Student: The target is the Variovorax protein required for attachment to host cells: MKSQWIVVANASLARIFRQARHGGLEPVEALTHAQSRMHPSELAENDQGGGERDHHDDRFEARNDIRRKEHVRFARALADRLDKGLAAHEFDSLTILAAKPFLGELRQQLSEAVSARIGVALNNDFTALTAADLAQRLQALHATGGVEMHGAS

The starting minibinder is: SIDYIIRQRLIKDPDGKPRVLLSIDFSNGEILETNPKDFAELLRKYKDKLDKKGIELAKRLLEEAKKVLNQ

Modelled complex:
């Protein structure tokens, strides 16, 4: 029987579920990193923050370097857990729903082996949903073939 | 202060009964693992190494774990 894991994450919280036969979700693990010091505006805004394209010399980004390093540590911890799960044969396929920019950082940390198991990766922060609500959202995403990202954005 | 990650793992006993393990993984390599009934004491013992946001989140995860165990 093929086993799928569903990961929902942001820079401070990750929840891993196993998808059951009935489409329900069984919790596997939750990881939290409260010290990531996420600012609410960083969570509420898309990856474009402020909406402009800065070139490469933006001194106002210095304080975000500290937060980026903390987010990198958390992404590495989650990636390591996924490596261990794959090595232990706990899943065959992987769905990742994570808020940018954390999704990008996580994908950089993932091994090639784990990355090869990703069927769906979307920019969504579903960490606050109940397992039941998440299962319903996944059924909607499955029915639309991933088009939900176009309509939600 | 020292960085840390709080983990909540749902595992199964050999008889298939679900259990929850909670851990605090510090960046210096120290890992403090316990079960839900002992977690409150662990938080109190280490409160000087944990920040307020971490404690509140850990308490929320513990309450969620208790609900899983009661199902």
């Amino acid at each position: 029987m093929k086993s799928q894991w569903i990961v929902v994450a942001n820079a401070s919280l990750a929840r891993i579920f196993r998808q059951a036969r009935h489409g329900g979700l069984e919790p596997v693990e939750a990881l939290t990193h409260a010290q990531s010091r996420m600012h609410p505006s960083e969570l509420a805004e898309n990856d474009q923050g402020g909406g402009e394209r800065d070139h490469h010399d933006d001194r106002f980004e210095a304080r975000n370097d500290i937060r980026r390093k903390e987010h990198v540590r958390f992404a590495r911890a989650l990636a390591d857990r996924l490596d261990k799960g794959l090595a232990a044969h706990e899943f065959d396929s992987l769905t990742i729903l994570a808020a940018k920019p954390f999704l990008g950082e996580l994908r950089q940390q993932l091994s090639e082996a784990v990355s090869a198991r990703i069927g769906v990766a979307l920019n969504n922060d579903f960490t606050a949903l109940t397992a039941a609500d998440l299962a319903q959202r996944l059924q909607a995403l499955h029915a639309t073939g991933g088009v939900e990202m176009h309509g939600a954005s | 202060s020292i960085d840390y990650i709080i983990r909540q793992r749902l595992i199964k006993d050999p008889d298939g009964k679900p259990r929850v393990l909670l851990s605090i993984d510090f960046s210096n390599g120290e890992i403090l693992e316990t079960n839900p009934k002992d977690f409150a004491e662990l938080l109190r013992k280490y409160k000087d190494k944990l920040d307020k946001k971490g404690i509140e989140l850990a308490k929320r995860l513990l309450e969620e774990a208790k609900k899983v165990l009661n199902q």

Where do they meet?

Tutor: The binder's first strand pairs with the target strand around Val28 to Thr32, beside a target helix carrying Arg73 and Phe74. Every structure and binding outcome here is computed rather than measured.

Student: Binder Leu10 rests on target Pro27 and pairs backbones with Val28. True or false: with lysine in place of Leu10, the binder no longer binds as well.

Tutor: True, predicted binding is far worse, and no reliable pose emerges. A charge probably suits this nonpolar patch poorly.

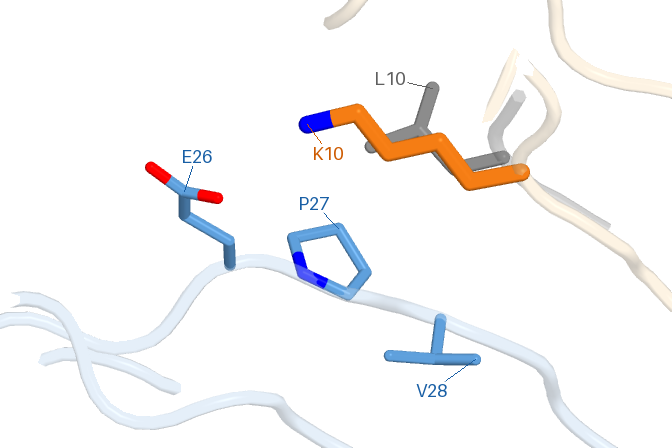
Lysine in place of Leu10 near target Pro27 and Val28, with the old side chain gray, the new orange and target residues blue. Throughout, dashed lines are the polar contacts of just the one model drawn; some don't hold up in repeat predictions, and the text doesn't count them.

Student: Binder Lys53 has no steady target contact. Is glutamate in its place going to weaken binding?

Tutor: No, the predictions are about equal. Glu53 touches target His39, apparently to little effect, so the starting design stays.

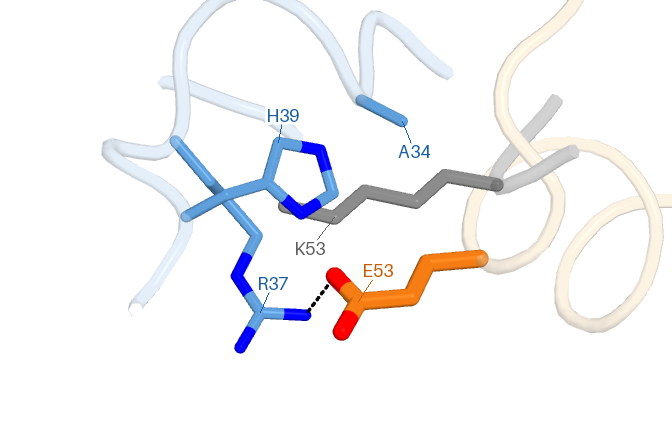
Glutamate in place of Lys53, near target Arg37 and His39.

Student: Binder Tyr4 grazes target Thr32 and His33. Is phenylalanine in its place worse?

Tutor: Yes, it is predicted to be worse. Phe4 packs against target Ala34 and pairs backbones with it, and other backbone bonds appear along the adjoining target loop. Those gains don't explain the result.

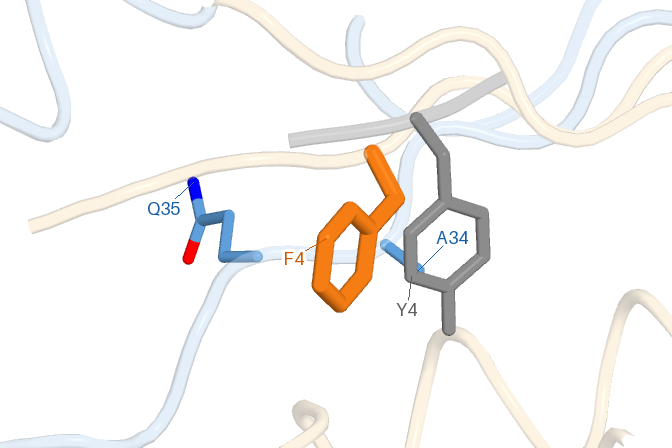
Phenylalanine in place of Tyr4, near target Ala34 and Gln35.

Student: Next come tyrosine in place of Leu10, by target Pro27, and threonine in place of Leu57, a helix residue against target Thr32. True or false: binding suffers.

Tutor: False; predicted binding improves, and both carry forward. Tyr10 adds packing against target Val28 and Thr57 still meets Thr32, though binder Glu64 loses its salt bridge to target Arg15. The ring may cover more nonpolar surface, but this round cannot separate the substitutions.

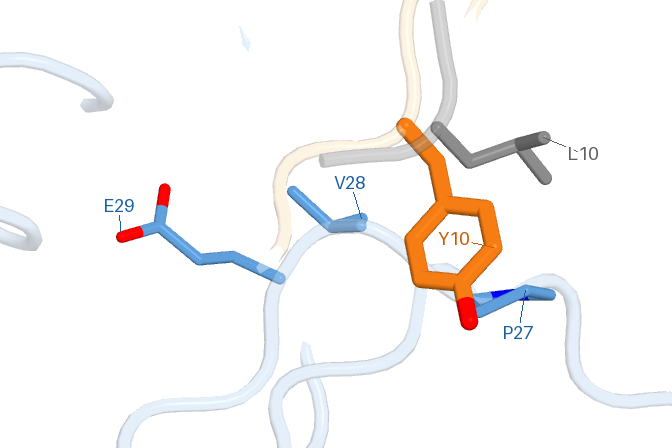
Tyrosine in place of Leu10, near target Pro27 and Val28.

Student: Binder Asp3 hydrogen-bonds to target His33 and forms a salt bridge with Arg73, close to the like-charged Glu70. Is asparagine in its place going to bind worse?

Tutor: Yes, worse in the model. Asn3 rests against target Glu70 without either bond. Those bonds seem to outweigh any relief from repulsion.

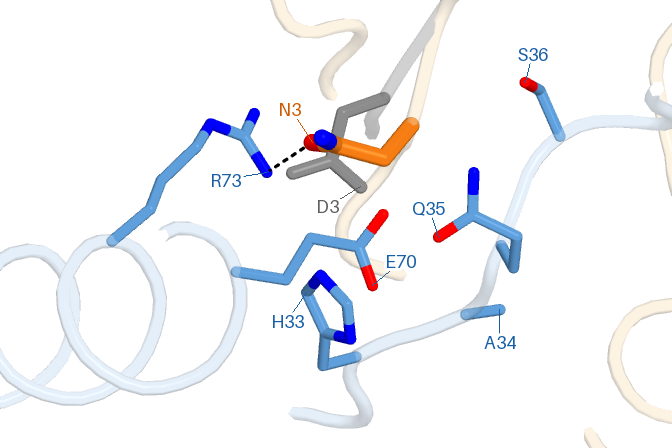
Asparagine in place of Asp3, near target His33, Glu70 and Arg73.

Student: Binder Lys53 now hydrogen-bonds to the backbone of target Arg37. Is glutamate in its place worse than the best design so far?

Tutor: No, it is predicted to be better, and it is kept. Glu53 only brushes target Ala34 and Arg37, while binder Leu61 gains contact with target Thr32. A negative charge near Arg37 may help, but the earlier tie suggests that context matters.

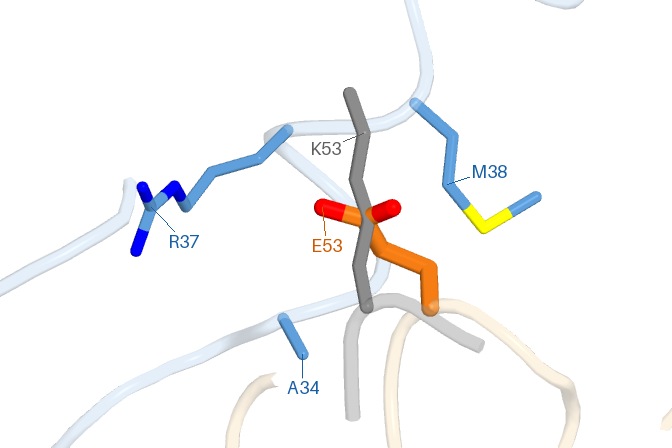
Glutamate in place of Lys53, near target Ala34 and Arg37.

Student: Binder Asp3 bridges to target Arg73, while binder Arg7 bridges to target Glu29 and lies against Leu31. True or false: tryptophan in place of Asp3 with isoleucine in place of Arg7 weakens binding.

Tutor: True, the prediction is far worse, with no dependable pose. Removing both salt bridges is a plausible cause, though their shares are unknown.

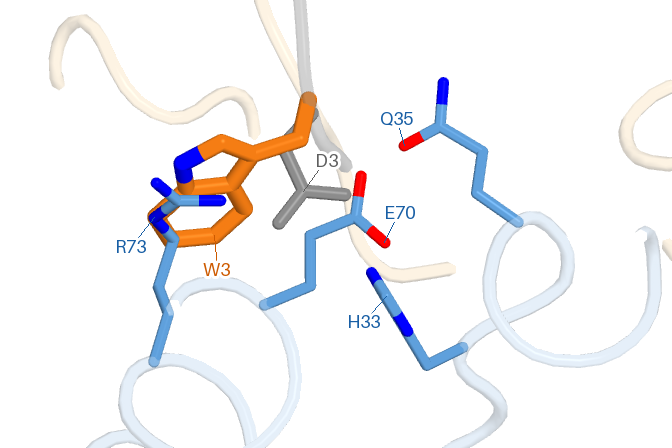
Tryptophan in place of Asp3, laid onto the earlier pose near target His33 and Arg73.

Student: Binder Gln8 touches target Ala30 and pairs backbones with it. Is isoleucine in its place, with alanine in place of the salt-bridging Arg7, going to bind worse?

Tutor: Yes, modelled binding is worse. Ala7 touches target Glu29 without a bridge, and Ile8 keeps only the backbone bond. A new bridge from binder Glu53 to target Arg37 apparently cannot compensate.

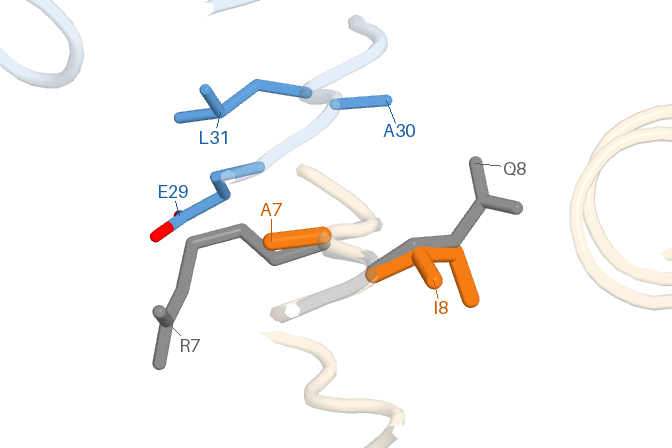
Alanine in place of Arg7 and isoleucine in place of Gln8, near target Glu29, Ala30 and Leu31.

Student: Asp51, in a binder loop, skims target Gln35. Is serine in its place worse?

Tutor: Yes, it is predicted to be worse. Ser51 has no steady contact, and packing against target Ala30 and Ala34 is lost elsewhere. Aspartate may help position the loop.

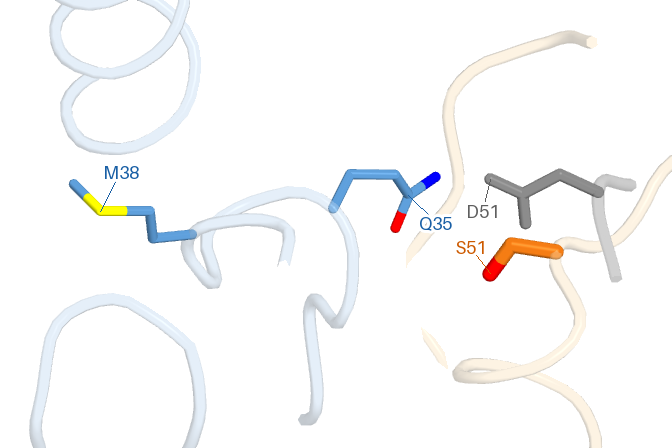
Serine in place of Asp51, near target Gln35 and Met38.

Student: Binder Tyr4 now rests on target Gln35, and binder Ile5 on target Leu31 and Phe74. True or false: alanine in place of each weakens binding.

Tutor: True, by a large predicted margin. The pose shifts, Ala4 pairs backbones with target Ala34, and Ala5 hardly reaches Thr32. Lost hydrophobic packing is a likely cause, though neither substitution is isolated.

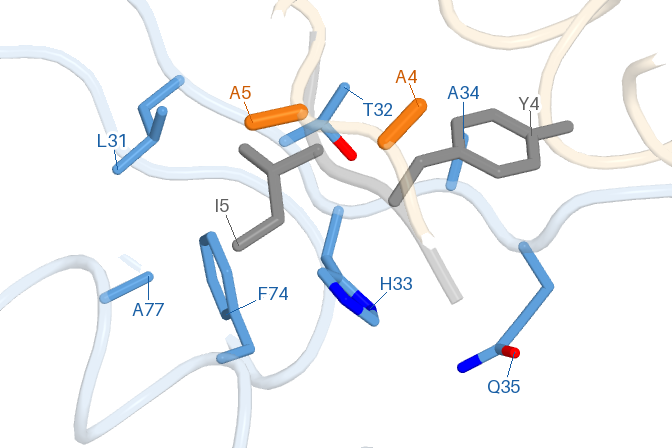
Alanine in place of Tyr4 and Ile5, near target Leu31, Gln35 and Phe74.

Student: Binder Ile6 pairs backbones with target Thr32. Is phenylalanine in its place, with leucine in place of Tyr4 by target Gln35, going to bind worse?

Tutor: No, it is expected to bind better, and both carry forward. In a shifted pose, Phe6 keeps its backbone bond and packs against target Ala34, with which Leu4 pairs backbones. Binder Ser1 and Ile2 gain hydrogen bonds to target Glu70 and Ser36. Pairing with Ala34 also appears in poorer variants, so it is unlikely to be the whole explanation.

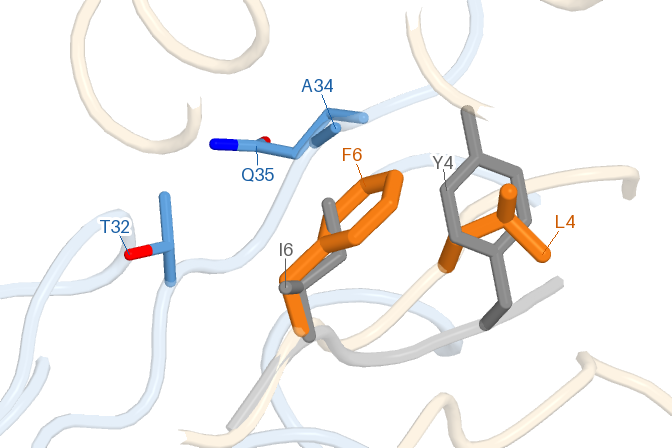
Leucine in place of Tyr4 and phenylalanine in place of Ile6, near target Thr32, Ala34 and Gln35.

Student: Binder Tyr10 covers target Pro27 and Val28. Is valine in its place worse?

Tutor: Yes, far worse by prediction. Val10 keeps the backbone bond and Pro27 contact but no longer packs against Val28, probably because it is too small.

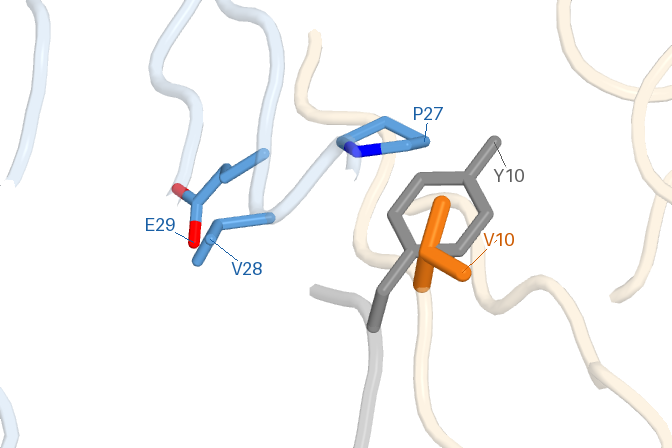
Valine in place of Tyr10, near target Pro27 and Val28.

Student: True or false: on that same patch, leucine back in place of Tyr10 binds less well.

Tutor: True, modelled binding falls sharply. Only the packing against target Val28 disappears, which supports the idea that the ring's reach matters.

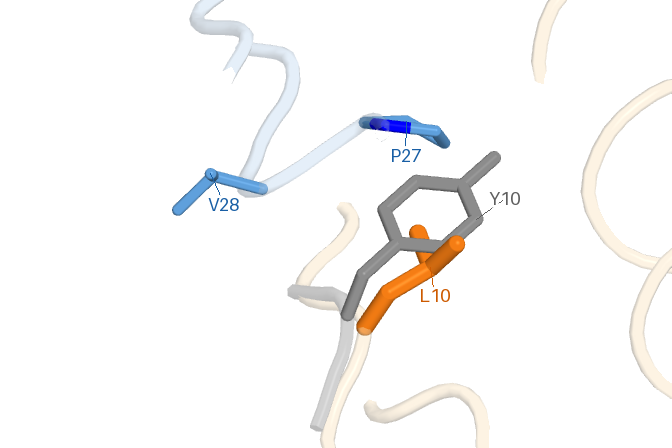
Leucine in place of Tyr10 near target Pro27 and Val28, with the old binder laid onto the new pose.

Student: Is leucine in place of Arg7, the partner of target Glu29 and Leu31, going to bind worse?

Tutor: Yes, far worse in the prediction, without a trustworthy pose. This round isolates Arg7, and suggests that a nonpolar side chain cannot stand in for its salt bridge.

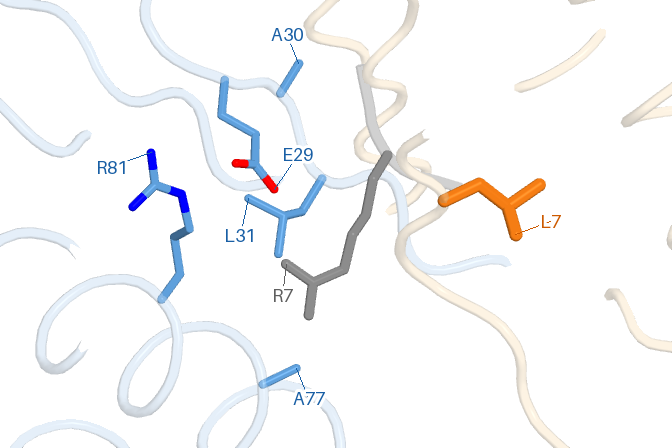
Leucine in place of Arg7, laid onto the earlier pose near target Glu29 and Leu31.

Student: Lys47, in the binder's first helix, just brushes target Arg37. Is methionine in its place worse?

Tutor: Yes, computed binding is far worse. Met47 has no steady contact, and binder Ser1, Leu50 and Asp51 lose contacts with target Glu70 or Gln35. The effect seems indirect, and its cause is unclear.

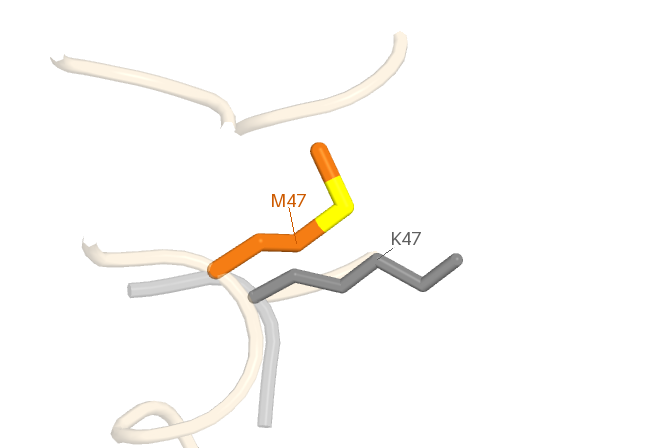
Methionine in place of Lys47, with no target residue close enough to draw.

Student: Binder loop residue Leu50 lies against target Ala34 and Gln35 and makes a backbone hydrogen bond to Arg37. True or false: glutamate in its place weakens binding.

Tutor: True, predicted binding is much weaker. Glu50 touches target Arg37 instead, and binder Lys49 loses its backbone bond there. The charge probably disturbs the loop's snug fit.

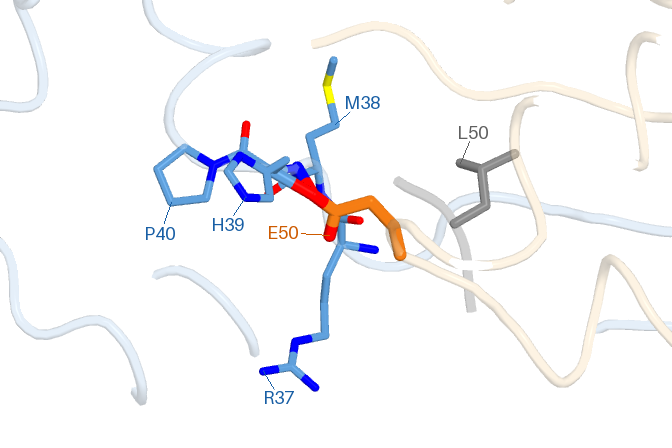
Glutamate in place of Leu50 near target Arg37, with the old binder laid onto the new pose.

Student: Which design is best overall?

Tutor: The one carrying Leu4, Phe6, Tyr10, Glu53 and Thr57, predicted to bind far better than the start: SIDLIFRQRYIKDPDGKPRVLLSIDFSNGEILETNPKDFAELLRKYKDKLDKEGIETAKRLLEEAKKVLNQ

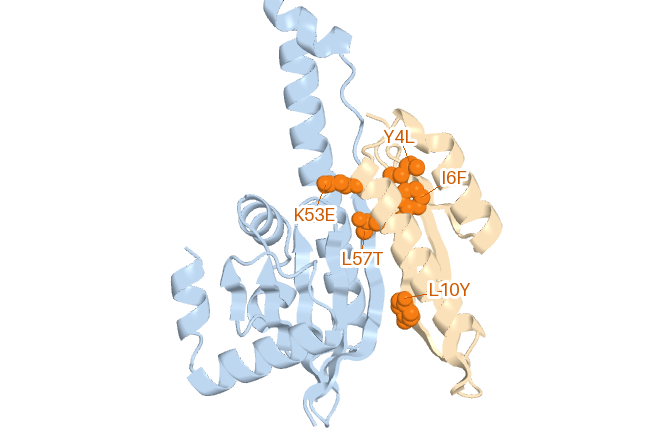
The final complex, target pale blue and binder pale orange, with side chains that differ from the start as orange spheres.

Student: What does this target want from a binder?

Tutor: The predictions favor a strand paired along target Val28 to Ala34. On the binder, they favor aspartate at position 3 for target His33 and Arg73, arginine at 7 for target Glu29, and tyrosine at 10 over target Pro27 and Val28. Paired substitutions also support a hydrophobic residue like Ile5 against target Leu31 and Phe74, and Leu4 together with Phe6.

Around the target loop from Gln35 to Arg37, they favor keeping binder Lys47, Leu50, Asp51 and Glu53. They disfavor removing the strand's salt bridges, shrinking its packing residues, or putting a charge at position 10 or 50.